Designing a minibinder for a phage protein

How can a small helical protein grip a surface where charged, polar and greasy groups lie side by side? This site on a phage protein mixes glutamates and an arginine with exposed loop backbone, a phenylalanine and an aliphatic patch. A binder has to cover the nonpolar parts while offering partners to the polar groups it takes away from water.

The target sequence is: MNLTLNDKRVLRLIKVGAENSITGAEISLITKLAERTVQDIISRLITRYGVPIIGVRHGAFRGYFIPANKEELLDGAKAFYNQVQEEQKRLSVLLNADLESYKELLKGADTNV

The starting binder, 70 residues long, is: SRFERLQRSFERKIEYFLYLVREGLASPELREAFEETVEAFARGEEAREEAERALERFVRVLDEDLRRLA

None of these binders has been made or tested, so every structure and every effect on binding is a prediction. The starting design meets the target with helices 1 and 3. Each variant is built from the best design so far, called the parent, and compared with it.

1. What happens when R5N and E56L are made together? Binder R5 lies against target E19 and F61 and forms salt bridges with E19 and E72, while binder E56 rests on target G59. Predicted affinity decreases sharply, and no reliable complex emerges. Asparagine cannot replace the salt bridges, a likely cost, although E56L may contribute.

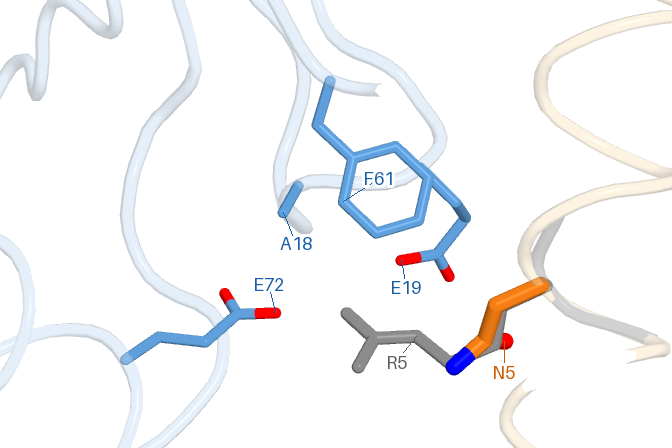
R5N near target E19, F61 and E72, with the old side chain in gray, the new one in orange and target residues in blue. Only one of the repeated predictions is pictured each time, with dashes for its possible hydrogen bonds; the text goes by what most predictions agree on, which may be fewer bonds.

2. How does the binder respond to L6I, R12T and D63S? Its L6 touches target F61, its R12 hydrogen-bonds to target N20, and its D63 hydrogen-bonds to target T23 and pairs with R62. The variant scores far below the parent and has no dependable placement. Threonine and serine may be too short to reach these hydrogen-bond partners.

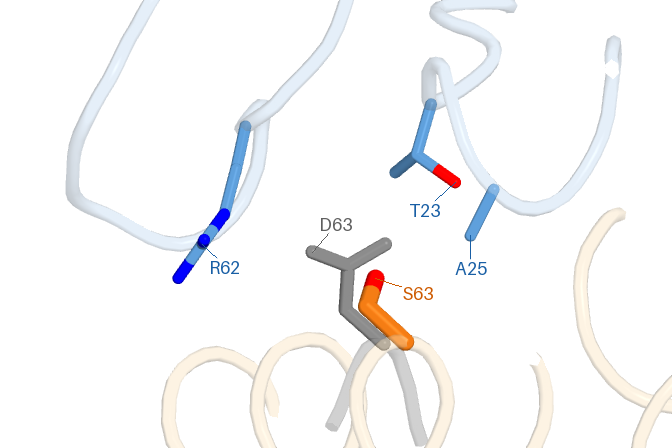
D63S beside target T23, A25 and R62.

3. What about S9T, E56R and D63G? Binder S9 sits against target E19 and F61, while on helix 3, E56 meets target G59 and D63 meets target T23 and R62. Computed binding goes down steeply, leaving the arrangement uncertain. Glycine has no side chain to offer T23 and tends to loosen helices, but any of the three replacements could be responsible.

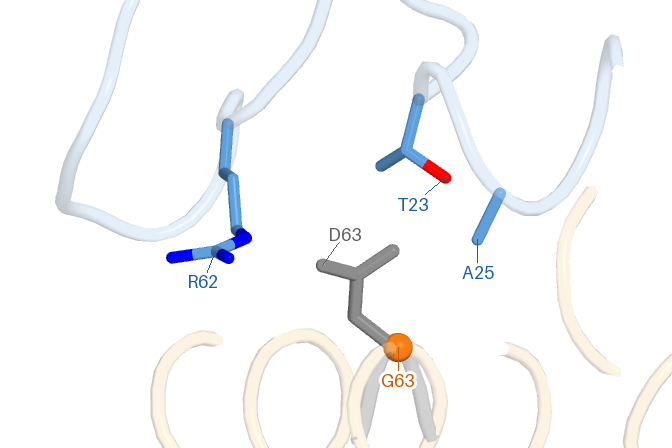
D63G with target T23, A25 and R62.

4. Which way do K13E and E52D move the prediction? Binder K13 hydrogen-bonds to the backbone of target S21 and forms a salt bridge with E26, whereas binder E52 only grazes target A60. The pair is predicted to be very damaging, with no well-defined complex. The likeliest cause is the charge reversal, which would set one carboxylate against another.

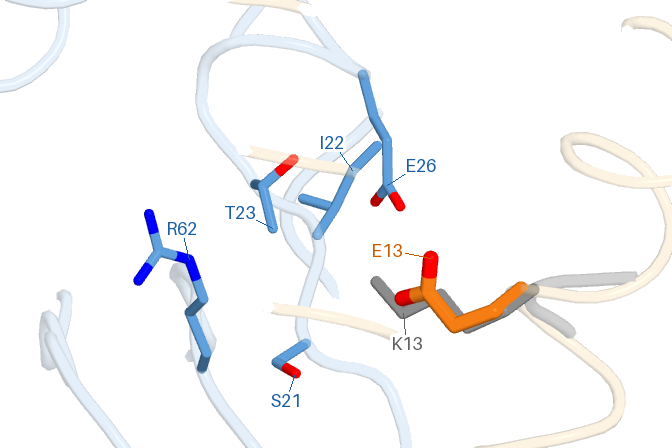
K13E among target S21, T23 and E26.

5. And if position 13 stays positive, with K13R accompanied by R2D? The lysine engages target S21 and E26, and binder R2 just brushes target F61. This variant scores far below the parent, and its contacts cannot be assigned. Arginine's broad tip may not fit where lysine does, or aspartate may be unwelcome near the target's glutamates.

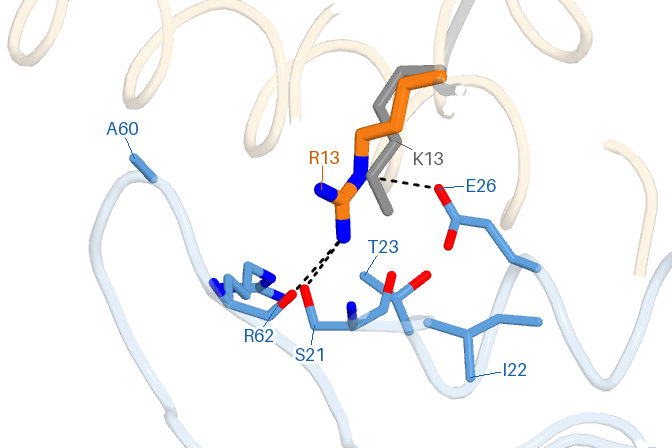
K13R near target S21, E26 and R62.

6. What follows from R2Y, Y16F and D63N? Binder R2 hardly reaches target F61, binder Y16 lies on target E26 and I30, and binder D63 engages target T23 and R62. Predicted affinity increases, and all three replacements pass into the new parent. Y2 now rests on F61, and F16 adds target L29 to its contacts. N63 keeps the hydrogen bond to T23 without the salt bridge, while binder V59 loses touch with R62. Better nonpolar coverage plausibly outweighs these losses, though no single replacement can be credited.

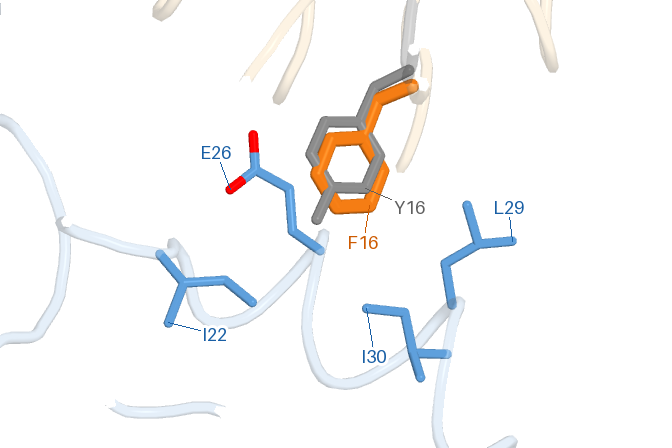
Y16F beside target E26, L29 and I30.

7. Where do L6F, L55Q and N63D lead? The old residues meet target F61, A60 and T23, respectively, the last through a hydrogen bond. The result is a much poorer predicted binder with no settled position on the target. Since the starting interface accommodates D63, suspicion falls more on the bulky ring at 6 or the polar side chain at 55.

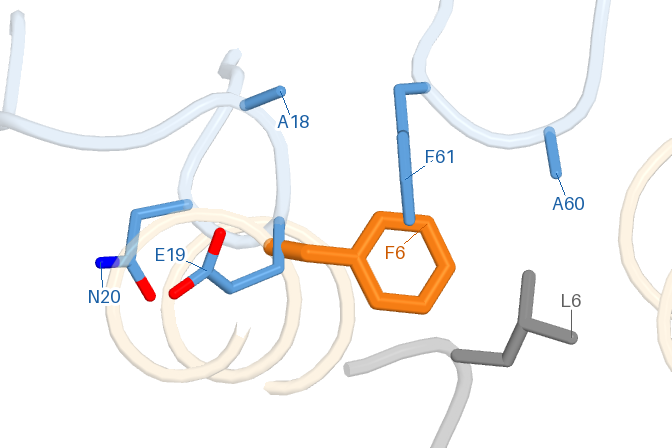
L6F near target E19, A60 and F61.

8. How does L6F fare alongside L66S? Binder L6 contacts target F61, and binder L66, late in helix 3, covers target A25 and E26. Computed binding goes far down, and no trustworthy complex is found. Serine would give up leucine's nonpolar cover, and phenylalanine may crowd F61, but the two effects cannot be separated.

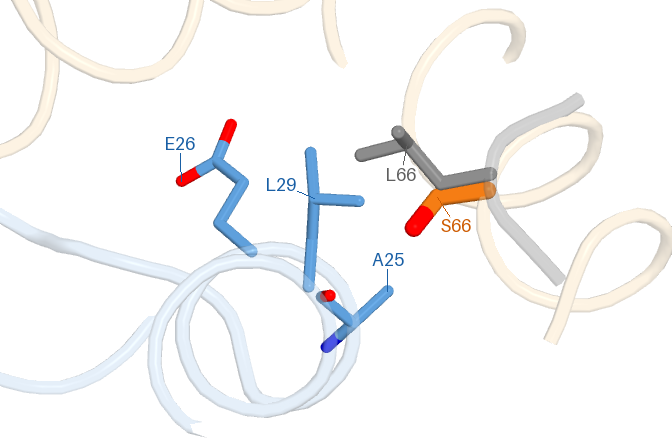
L66S with target A25, E26 and L29.

9. What do S9A and R12N do to helix 1? In the parent, S9 touches target E19 and F61, and R12 leans on target N20 without its original hydrogen bond. The pair is predicted to be advantageous and is carried forward. A9 keeps both contacts, and N12 hydrogen-bonds to N20 and to the backbone of E19. Binder R8 also settles against E19, and binder V59 regains target R62. The short amide seems well matched to this loop, and alanine may steady the helix.

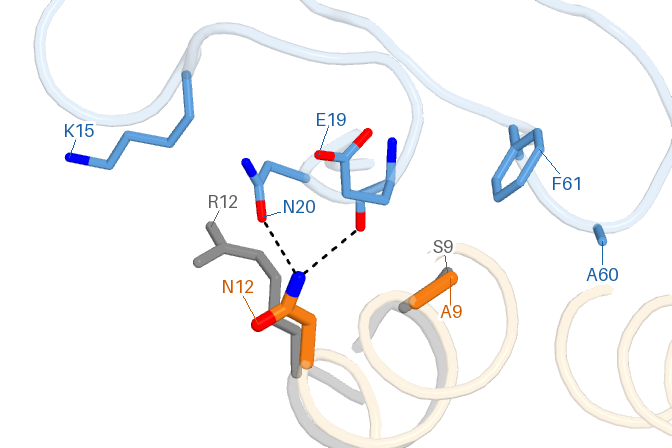
S9A and R12N facing target E19, N20 and F61.

10. How do Y2M and R60E compare with this parent? Binder Y2 lies on target F61, and binder R60 makes only glancing contact with target R62. The variant scores above the parent and takes its place. M2 still meets F61 and E60 still only skims R62, so the contacts do not explain the gain. One possibility is that swapping a positive charge for a negative one near R62 helps at a distance.

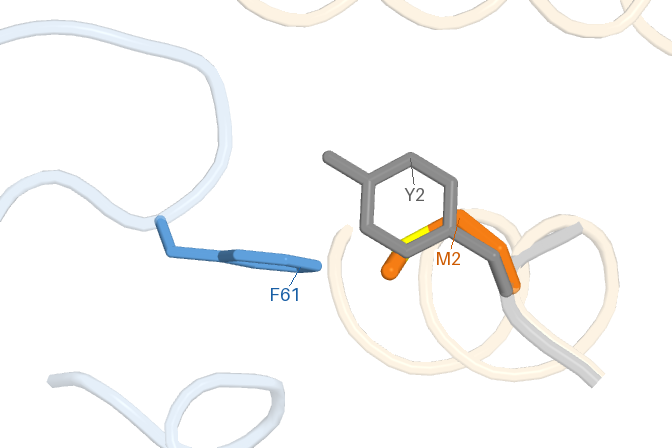
Y2M next to target F61.

11. What is the effect of E36R and V38A? Both positions are on binder helix 2, and neither keeps a steady contact with the target. Predicted affinity decreases. The new residues make no lasting contact either, so any explanation is indirect, perhaps a change in the bundle's packing or overall charge.

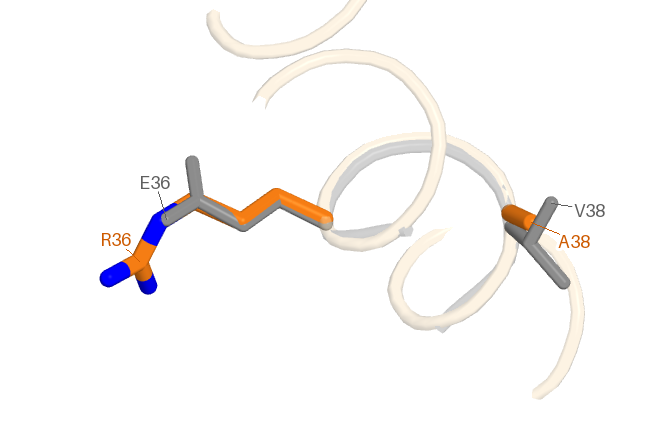
E36R and V38A on the binder, with no target residue close enough to show.

12. What comes of Y19F and L55M? Binder Y19 rests on target L29, and binder L55 on target A60. Computed binding goes down a long way. The binder shifts on the target, and neither new residue holds a steady contact. Although both replacements look conservative, the tyrosine hydroxyl or leucine's branched shape may help to seat the helices.

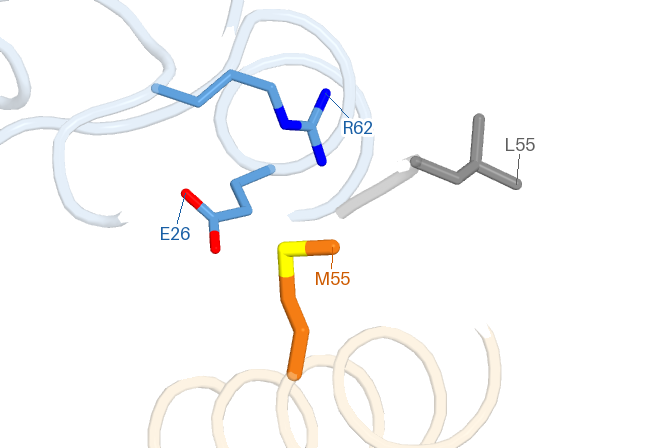
L55M with target E26 and R62.

13. How does the interface take M2L and E56K? Binder M2 touches target F61, and binder E56 touches target G59. The variant scores far below the parent. Both contacts survive, but binder N63 loses its hydrogen bond to target T23. A lysine near the loop carrying target R62 may disturb helix 3, though M2L could share the blame.

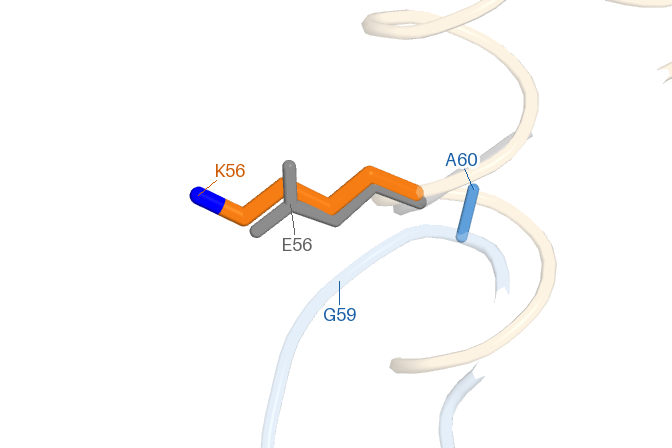
E56K beside target G59 and A60.

14. What if R5F is combined with F16Y? Binder R5 forms salt bridges with target E19 and E72, and binder F16 spans target E26, L29 and I30. Predicted affinity decreases greatly, and the binding geometry is unresolved. As with R5N, removing the positive charge is a likely cause, and the restored hydroxyl at 16 may also suit the aliphatic patch less well.

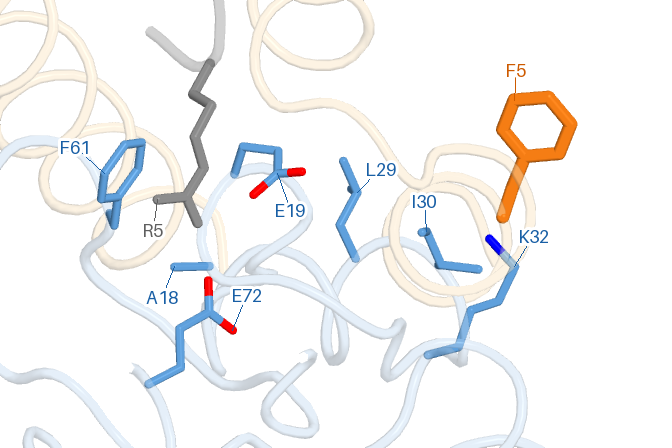
R5F with target E19, F61 and E72.

15. Which way do A9S and L66W tip the balance? Binder A9 nestles against target E19 and F61, and binder L66 against target A25 and E26. Together they are predicted to be severely damaging, and the binder finds no reliable seat. Earlier parents accommodate serine at 9, so tryptophan's bulk is the stronger suspect.

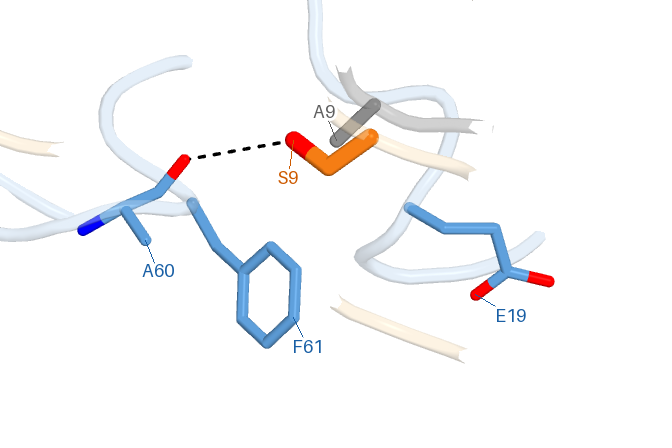
A9S near target E19, A60 and F61.

16. What happens with L6R and Y19F? The binder's leucine contacts target F61, and its tyrosine contacts target L29. This is a far poorer predicted binder, with no clear bound arrangement. Arginine would put a charge into a nonpolar contact, but Y19F also appears in variant 12 and may carry its own cost.

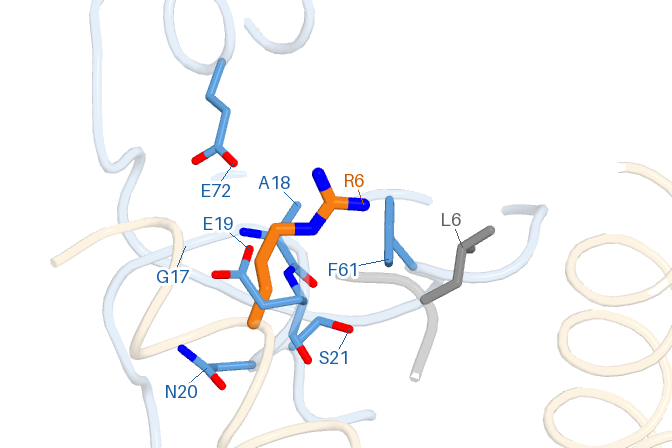
L6R among target E19, N20 and F61.

17. How do two tyrosines, L66Y and R67Y, behave at the end of helix 3? Binder L66 covers target A25 and E26, while binder R67 pairs with target E35 but sits near the like charge of R62. Computed binding goes down sharply. Y66 touches target A25 and L29, and Y67 touches A25 and hydrogen-bonds to E35, while binder F16 loses target I30. The new contacts apparently fail to repay the lost salt bridge and altered packing.

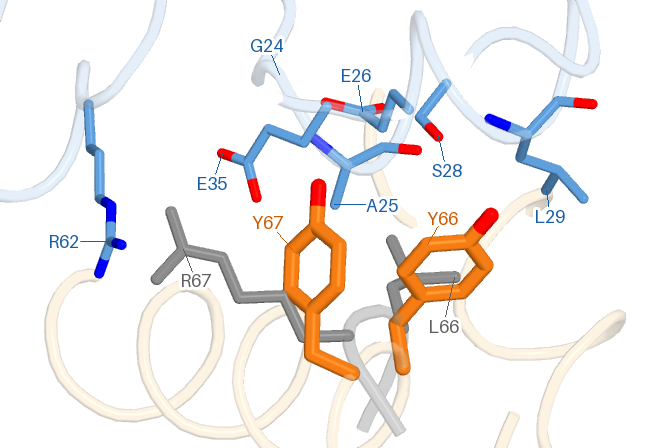
L66Y and R67Y facing target A25, L29 and E35.

18. What do L6I and R67H bring? Binder L6 lies on target F61, and binder R67 forms the salt bridge with target E35. The variant scores below the parent. I6 keeps its contact, and H67 touches target A25 and hydrogen-bonds to E35, but the bond from binder N63 to target T23 disappears. A mostly neutral histidine is probably a weaker partner for glutamate, although isoleucine may contribute.

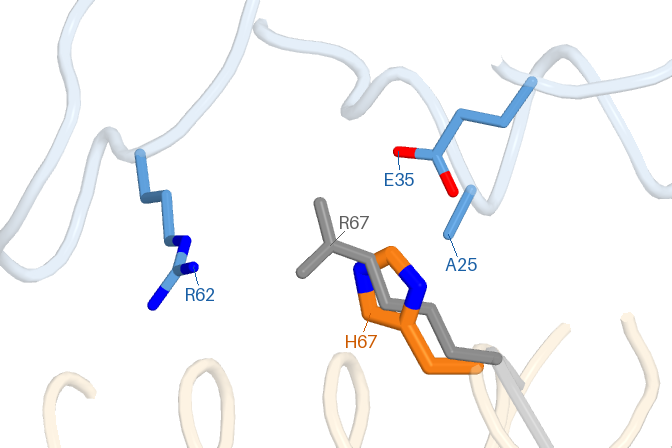
R67H near target A25, E35 and R62.

The best design overall is variant 10, which scores far above the start and has a confidently predicted interface. Relative to the start, it carries R2M, S9A, R12N, Y16F, R60E and D63N.

Its sequence is: SMFERLQRAFENKIEFFLYLVREGLASPELREAFEETVEAFARGEEAREEAERALERFVEVLNEDLRRLA

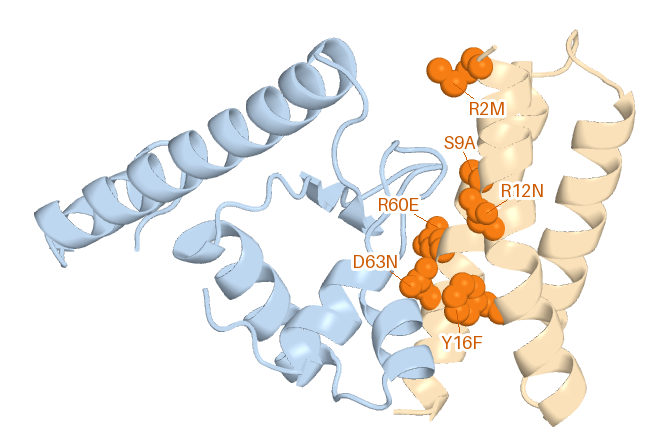
The final complex, with the target in pale blue, the binder in pale orange and side chains that differ from the start as orange spheres.

What, then, does this target want from a binder? Along helix 1, the predictions favor modest nonpolar side chains, M2, L6 and A9, around target F61, and the aromatic F16 and Y19 over the patch formed by target L29 and I30. The polar groups need matched partners: binder R5 for target E19 and E72, binder N12 for target N20 and the E19 backbone, and binder K13 for target E26 and the S21 backbone.

Along helix 3, they favor leucines at 55 and 66 against target A60 and A25, an amide at 63 bonded to target T23, and arginine at 67 for target E35. Binder V59 rests on target R62, with glutamates at binder positions 56 and 60 near the same loop.

The predictions argue against removing the positive charges at binder positions 5, 13 and 67, placing a positive charge at 56, shrinking 63, or exchanging the leucines at 6, 55 and 66. Even the mild-looking K13R and Y19F call for caution. Because every replacement comes with at least one other, these preferences are inferences from combinations.